# Shiga toxin A subunit: a minibinder interface, mutation by mutation

The target is the Shiga toxin A subunit from Enterobacterales.

Target sequence: MKKIILLALLSISFNAFTSVKPEECIPVEEDVGIATLFTMVEDFDIPIAQVDRSKTKARILYTEPVNHKLALIYGKKERILSGGEMSDDKTTAEQYAEGFMWNNAKNIIVKYNFYNYQGKENILIISAFVSDTDCAVRWNGYVVVKREF

Starting binder sequence: RKISITFLILMLIFIARKFAMLLKFLRLEKKDGGVDVEPIVKKLSESKEEILEIIEEIEDHDDDDDDDRDHYEKIVDKLARRFRELFEEFDELR

Computed backbone of the complex, before any changes:
Amino acid sequence: MKKIILLALLSISFNAFTSVKPEECIPVEEDVGIATLFTMVEDFDIPIAQVDRSKTKARILYTEPVNHKLALIYGKKERILSGGEMSDDKTTAEQYAEGFMWNNAKNIIVKYNFYNYQGKENILIISAFVSDTDCAVRWNGYVVVKREF
Amino acid sequence: RKISITFLILMLIFIARKFAMLLKFLRLEKKDGGVDVEPIVKKLSESKEEILEIIEEIEDHDDDDDDDRDHYEKIVDKLARRFRELFEEFDELR
Repeated sequence: MKKIILLALLSISFNAFTSVKPEECIPVEEDVGIATLFTMVEDFDIPIAQVDRSKTKARILYTEPVNHKLALIYGKKERILSGGEMSDDKTTAEQYAEGFMWNNAKNIIVKYNFYNYQGKENILIISAFVSDTDCAVRWNGYVVVKREF
Repeated sequence: RKISITFLILMLIFIARKFAMLLKFLRLEKKDGGVDVEPIVKKLSESKEEILEIIEEIEDHDDDDDDDRDHYEKIVDKLARRFRELFEEFDELR
């Protein structure tokens, strides 16, 4: 137990020295891409195997630092959403907002082009918070631009 | 450095959401997929290790900076039960 924990602490220290760039978070196999793909197939009720991930395109349209006013919008949403068993009675929207600003978090707006194996195209534009240390601060939602499947 | 118990609980909540989403994705890949799931399994394993470290840090937390300990312990107990459920499902799927 203690030896495993010590090794894990060393791993955390090495990861803390490595900065993450937003462009590294958006490929379909990385956290922002996975969240987008998963949400699309769930919401559109399509089998995940119909998506040809080798053709998926992702492009950052905008990057904006997460300031307090922006973080508070999502802190209020998070407070409402966490009303289930995992909610804490003391965590306020301000505290969630502070967490969303950690480690130089950025709001990225990403365009995803998804394809099926018949060449049909879905286009989503999404918002996510990513930080210098975490690709999965918060996935904020999407707009459908085009849906062919 | 005395990290507040509120900060540690927020980290657990954020990581629990990520873990649950990745686990649902793994389930879909196993059920419907023809794609290599190893990257997802790796991400889940890394998140599990991080969760266990945070829980241990909470258990070792000195409460001389926090007077509302009993309330936070209830929240941590709820999170720990949720993680046990998630880890059991992860072990069954991988």

Every structure and binding effect described here is computed from models, and none has been measured.

## 1. I13→L, F14→Y, D32→Y

All three mutations sit on binder helix 1 of the starting design, the first best design so far. I13 lightly touches target M86 and Y96, F14 packs against Y96, G99 and F100, and D32 rests on I48. Together the changes are predicted to be strongly harmful, and the mutant is dropped. The model no longer settles on a placement for the binder. One possible factor is the polar hydroxyl that Y14 brings to a largely aromatic patch, but the three mutations cannot be separated.

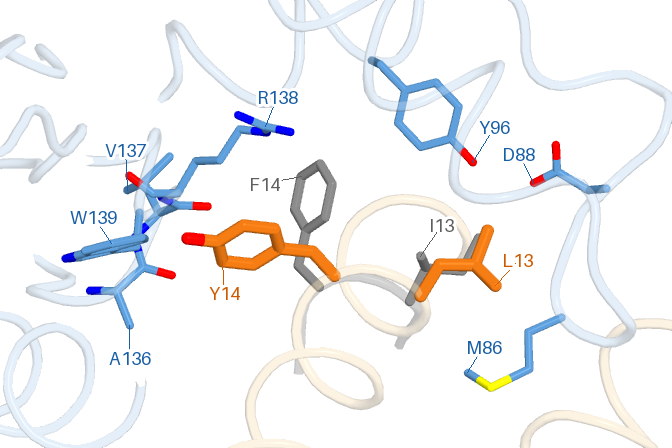
Binder mutations I13→L and F14→Y near target M86, Y96 and A136, with the old side chains gray, the new ones orange and the target residues blue; the mutant is laid onto the earlier design's pose. These views use one predicted model apiece and draw its polar contacts as dashes; a bond that most other predictions lack is treated as absent in the text.

## 2. K18→R

K18, on helix 1, forms a salt bridge with target D31 and packs on A136. Arginine here is predicted to be helpful, and the mutant becomes the best design so far. R18 keeps both contacts and also packs against D31. Arginine's larger charged group probably covers more of this acidic spot without giving up the charge pairing.

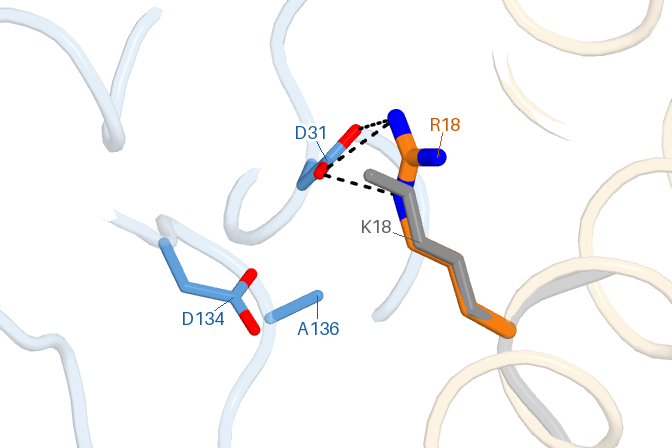
Binder mutation K18→R beside target D31, D134 and A136.

## 3. L10→I, D91→K

L10, on helix 1, packs on target Q95 and W102, while D91, on helix 3, has no steady contact. The modelled interaction gets much weaker, so neither mutation is kept. The binder takes a different pose, in which I10 keeps Q95 but loses W102. K91 gains a salt bridge with E30 and packs on I34. The new charge pair evidently does not make up for the rest, though which mutation does the damage is unresolved.

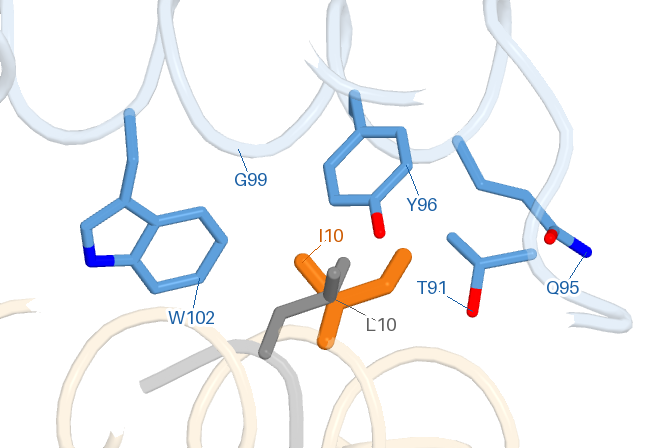
Binder mutation L10→I near target Q95, Y96 and W102.

## 4. D32→N, D60→T

D32, on helix 1, grazes target I48 and A49; D60, on helix 2, grazes K3. This pair is computed to be highly unfavorable, and the best design so far stands. No reliable placement remains. Both mutations remove a negative charge, which may matter for D60 near the positive K3, but such light contacts do not really explain so large a loss.

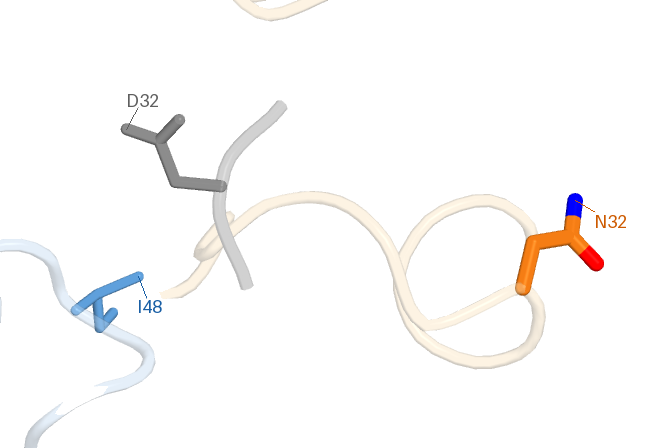
Binder mutation D32→N near target I48, with the mutant laid onto the earlier design's pose.

## 5. K24→R, S45→E, I75→K

K24, on helix 1, packs on target F38, and I75, on helix 3, packs on D88. S45, on helix 2, has no steady contact. The combined mutant is predicted to be strongly harmful and is not carried forward. Its binding position becomes uncertain. The contacts do not explain why: K24→R preserves charge, and a lysine at 75 would sit near an acidic residue.

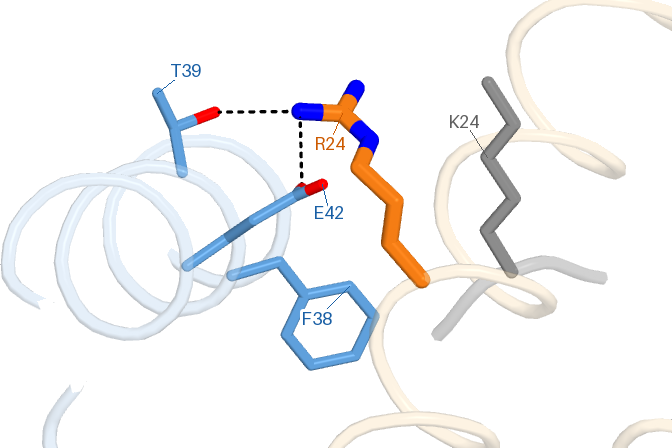
Binder mutation K24→R near target F38, T39 and E42.

## 6. I13→K

I13 returns, this time alone. On helix 1, it lightly touches target M86 and Y96. Lysine in its place is computed to be highly unfavorable, and I13 stays. The model loses any dependable pose. Because this is a single mutation, the predicted loss belongs to it; a likely reason is that a charged side chain replaces a greasy one beside M86 and Y96.

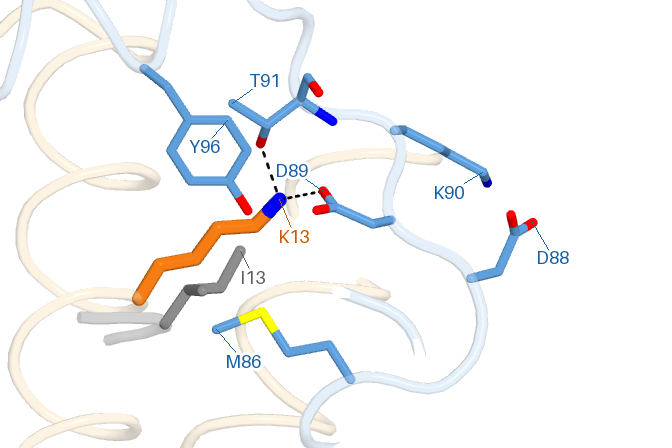
Binder mutation I13→K near target M86, D88, D89 and Y96.

## 7. I13→K, K24→R

The same lysine at 13 is now paired with arginine at 24, where K24 packs on target F38. With both mutations the modelled interaction again gets much weaker, and the best design so far is unchanged. No trustworthy placement emerges. K24→R does not rescue I13→K, whose loss of a greasy side chain could account for the result; the effect of K24→R itself stays hidden.

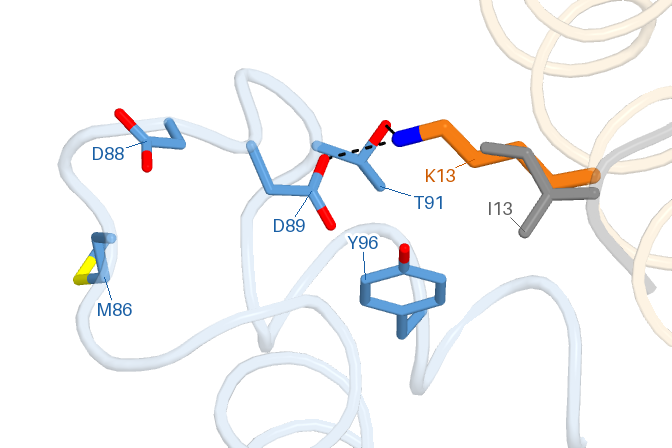
Binder mutation I13→K near target M86, D88, T91 and Y96, from the mutant that also carries K24→R.

## 8. I13→K, L44→T, D91→K

Here I13→K joins L44→T on helix 2 and D91→K on helix 3. Neither L44 nor D91 has a steady target contact beforehand. The trio is predicted to be harmful, and it is set aside. The pose changes: K13 forms a salt bridge with target D89 and an H-bond to T91, K91 pairs with E30 and packs on I34, and T44 touches nothing steadily. New polar contacts alone, it seems, do not secure a better interface.

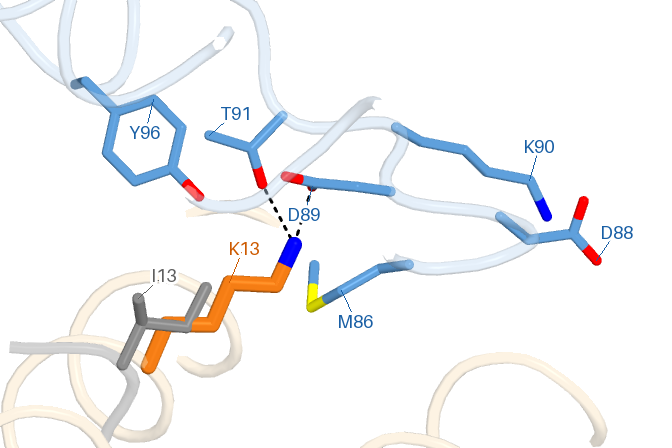
Binder mutation I13→K near target D88, D89, K90 and T91, from the mutant that also carries L44→T and D91→K.

## 9. F7→K, I75→L

F7, on helix 1, packs on target W102, and I75, on helix 3, packs on D88. Changing both is computed to be highly unfavorable, and both original residues remain. The predicted pose falls apart. Lysine cannot offer W102 the aromatic surface of phenylalanine, which is a plausible cause, although I75→L is not tested separately.

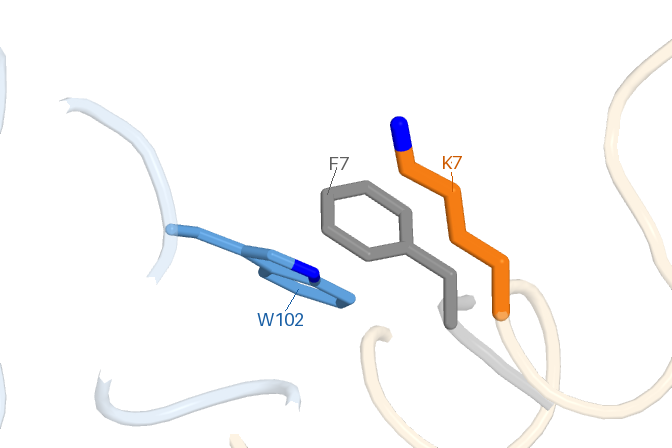
Binder mutation F7→K near target W102.

## 10. D32→E, V35→L, F83→L

D32, on helix 1, only grazes target I48 and A49. V35, in a loop, and F83, on helix 3, have no steady contact. These mutations together are predicted to be helpful, and all three are carried forward. E32 packs on P47 and I48 and makes an H-bond to the backbone of I48, while L35 and L83 lightly touch R53 and M86. Elsewhere, R17 gains an H-bond to the backbone of M86. Glutamate's extra length probably helps it reach I48, but the gain belongs to the set.

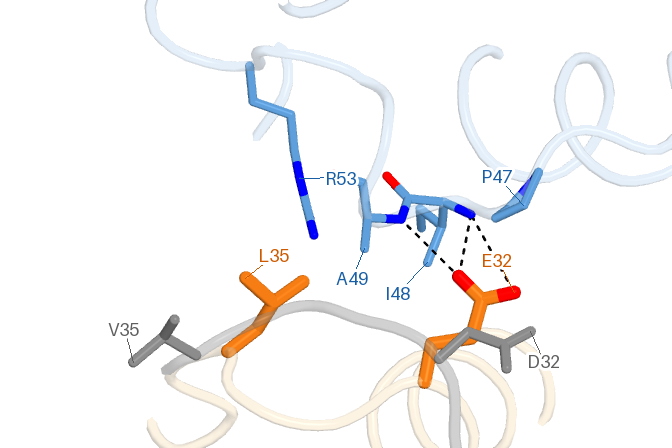
Binder mutations D32→E and V35→L near target P47, I48, A49 and R53.

## 11. E29→I, E53→I, E56→V

E29, on helix 1, forms a salt bridge with target R53. On helix 2, E53 grazes L7 and E56 has no steady contact. The modelled interaction gets weaker, and the three glutamates stay. I29 only brushes I48, I53 lightly touches L9 and S13, and V56 remains without a partner. Losing the charge pair with R53 is the likeliest cost, though not an isolated one.

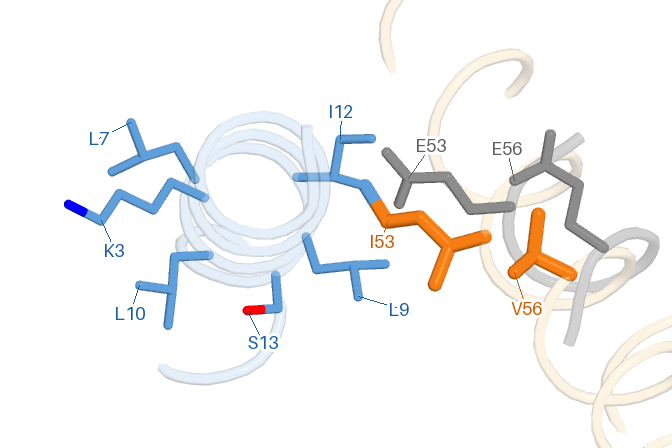
Binder mutations E53→I and E56→V near target L7, L9 and S13.

## 12. A16→M, K78→E

A16, on helix 1, packs on target M86; K78, on helix 3, grazes G84 and S87. The double mutant is predicted to be harmful and goes no further. M16 has no steady contact, E78 still grazes S87, and both R17 and R82 lose their contacts with M86. Methionine's greater bulk may disturb this closely packed spot, but K78→E could also contribute.

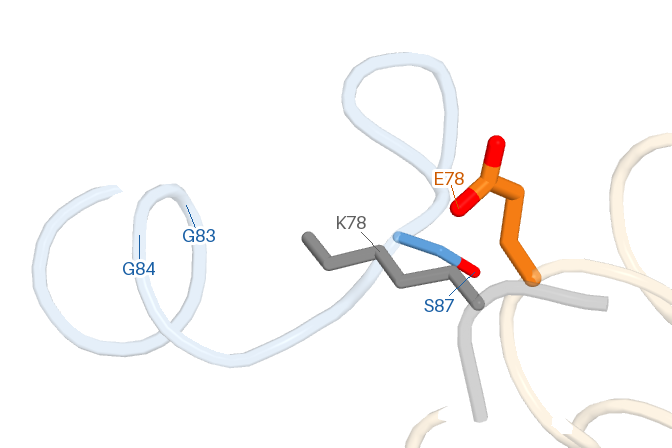
Binder mutation K78→E near target G83, G84 and S87.

## 13. E53→L, L79→I

E53, on helix 2, grazes target L7, while L79, on helix 3, packs on M86. This pair is predicted to be harmless, with essentially no change, so the best design so far is retained. L53 packs on L9 and I12, and I79 still packs on M86. Leucine and isoleucine are similar in size and greasiness, which fits the steady contact at 79.

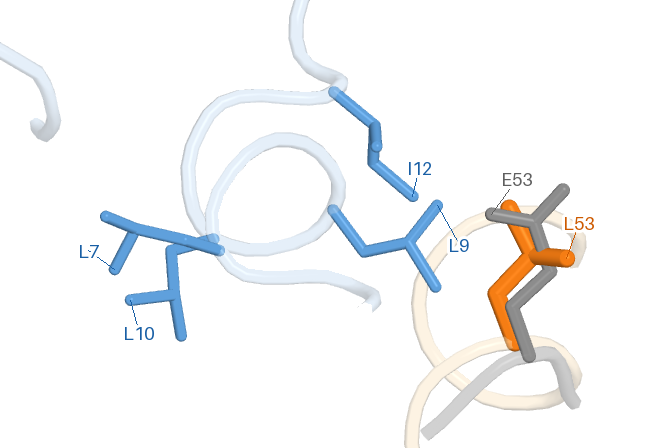
Binder mutation E53→L near target L7, L9, L10 and I12.

## 14. L86→R

L86, on helix 3, lightly touches target M86. Arginine, tested alone, is computed to be unfavorable, and leucine stays. R86 merely grazes E85, R17 and R82 lose their contacts with M86, and R17 again sits near the like-charged R138. The added positive charge probably unsettles the neighboring arginines without winning a firm partner.

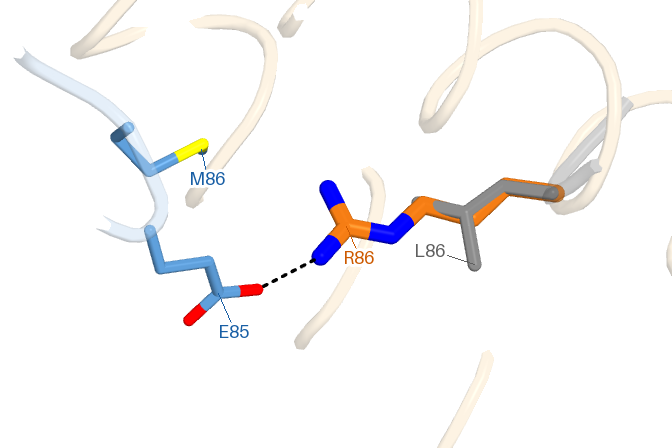
Binder mutation L86→R near target E85 and M86.

## 15. E32→L

E32, on helix 1, packs on target P47 and I48 and makes an H-bond to the backbone of I48. Leucine, again a single mutation, is predicted to be strongly harmful, and E32 is kept. L32 still packs on I48, but the pose shifts and F25 loses L37 and I48. K24 gains a salt bridge with E42, which is not enough to compensate. Leucine cannot supply the lost H-bond, a probable part of the cost.

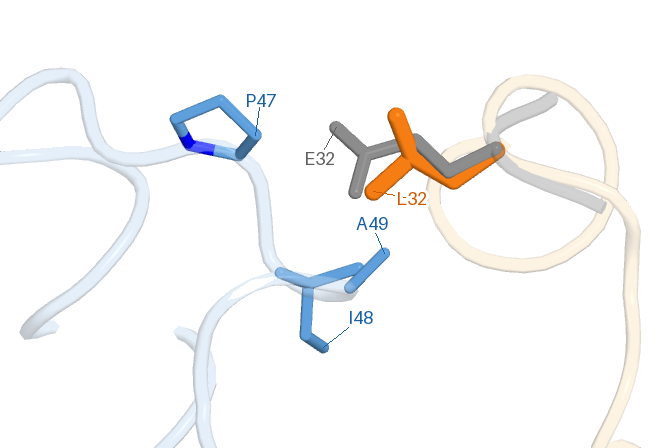
Binder mutation E32→L near target P47, I48 and A49.

## 16. F14→W, D60→S, H71→N

F14, on helix 1, packs on target Y96, G99, F100 and W102. H71, on helix 3, makes an H-bond to D88 and packs on K90, while D60, on helix 2, has no steady contact. The combination is computed to be highly unfavorable and is discarded. The model cannot place this binder reliably. Tryptophan may be too large for the space phenylalanine fills, but the other mutations leave that uncertain.

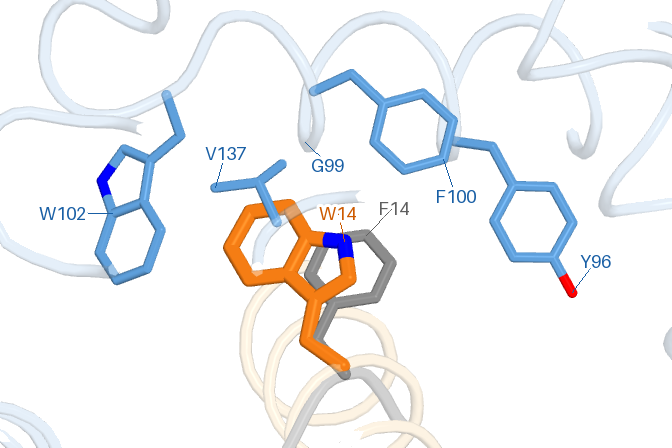
Binder mutation F14→W near target Y96, G99, F100 and W102.

## 17. M21→R, F25→W

Both residues sit on helix 1: M21 packs on target I34 and A35, and F25 packs on I34, L37, F38 and I48. With both changed, the modelled interaction gets stronger, and the mutant becomes the best design so far. R21 has no steady contact, whereas W25 packs on I34, A35 and F38. The pose shifts, giving R18 a salt bridge with D134 and K24 one with E42. Tryptophan's broad aromatic surface suits this greasy patch, though the two mutations are not separated.

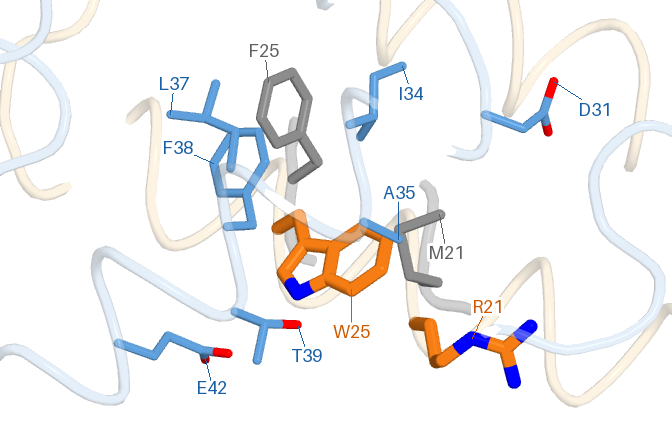
Binder mutations M21→R and F25→W near target I34, A35, L37 and F38.

This last mutant is the overall best. It carries K18→R, M21→R, F25→W, D32→E, V35→L and F83→L, and is predicted to bind far better than the starting design.

Final binder sequence: RKISITFLILMLIFIARRFARLLKWLRLEKKEGGLDVEPIVKKLSESKEEILEIIEEIEDHDDDDDDDRDHYEKIVDKLARRLRELFEEFDELR

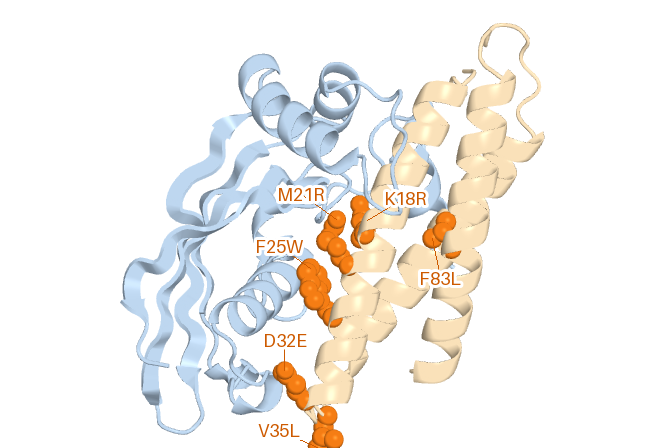
The whole final complex, with the target pale blue, the binder pale orange and the side chains that differ from the start shown as orange spheres.

## What this target wants from a binder

The predictions favor a helix 1 that is greasy at one end and carries well-placed charges along its length. F7, L10, M11 and F14 cover target Y96, F100 and W102. Mutants changing F7, L10 or F14 all fare much worse, but always with other mutations present, so keeping these residues is prudent rather than proven. At 13, isoleucine is clearly preferred to lysine.

Positive side chains suit the acidic spots: R18 near D31 and D134, R17 by E78, and K43 by E30 and D31. Only K18→R is isolated as helpful. E29 pairs with R53. Glutamate at 32 reaches the backbone of I48, and replacing it with leucine is strongly harmful on its own. Tryptophan at 25 appears to suit I34, A35 and F38, with the doubt that it arrived alongside M21→R.

On helix 3, L79 packs on M86, and isoleucine there appears tolerated. H71 and K78 add polar contacts at D88 and S87.

The main things to avoid are a lysine at 13, an arginine at 86 and a leucine at 32. More broadly, a new salt bridge is no guarantee of a better predicted interface if the surrounding pose is disturbed.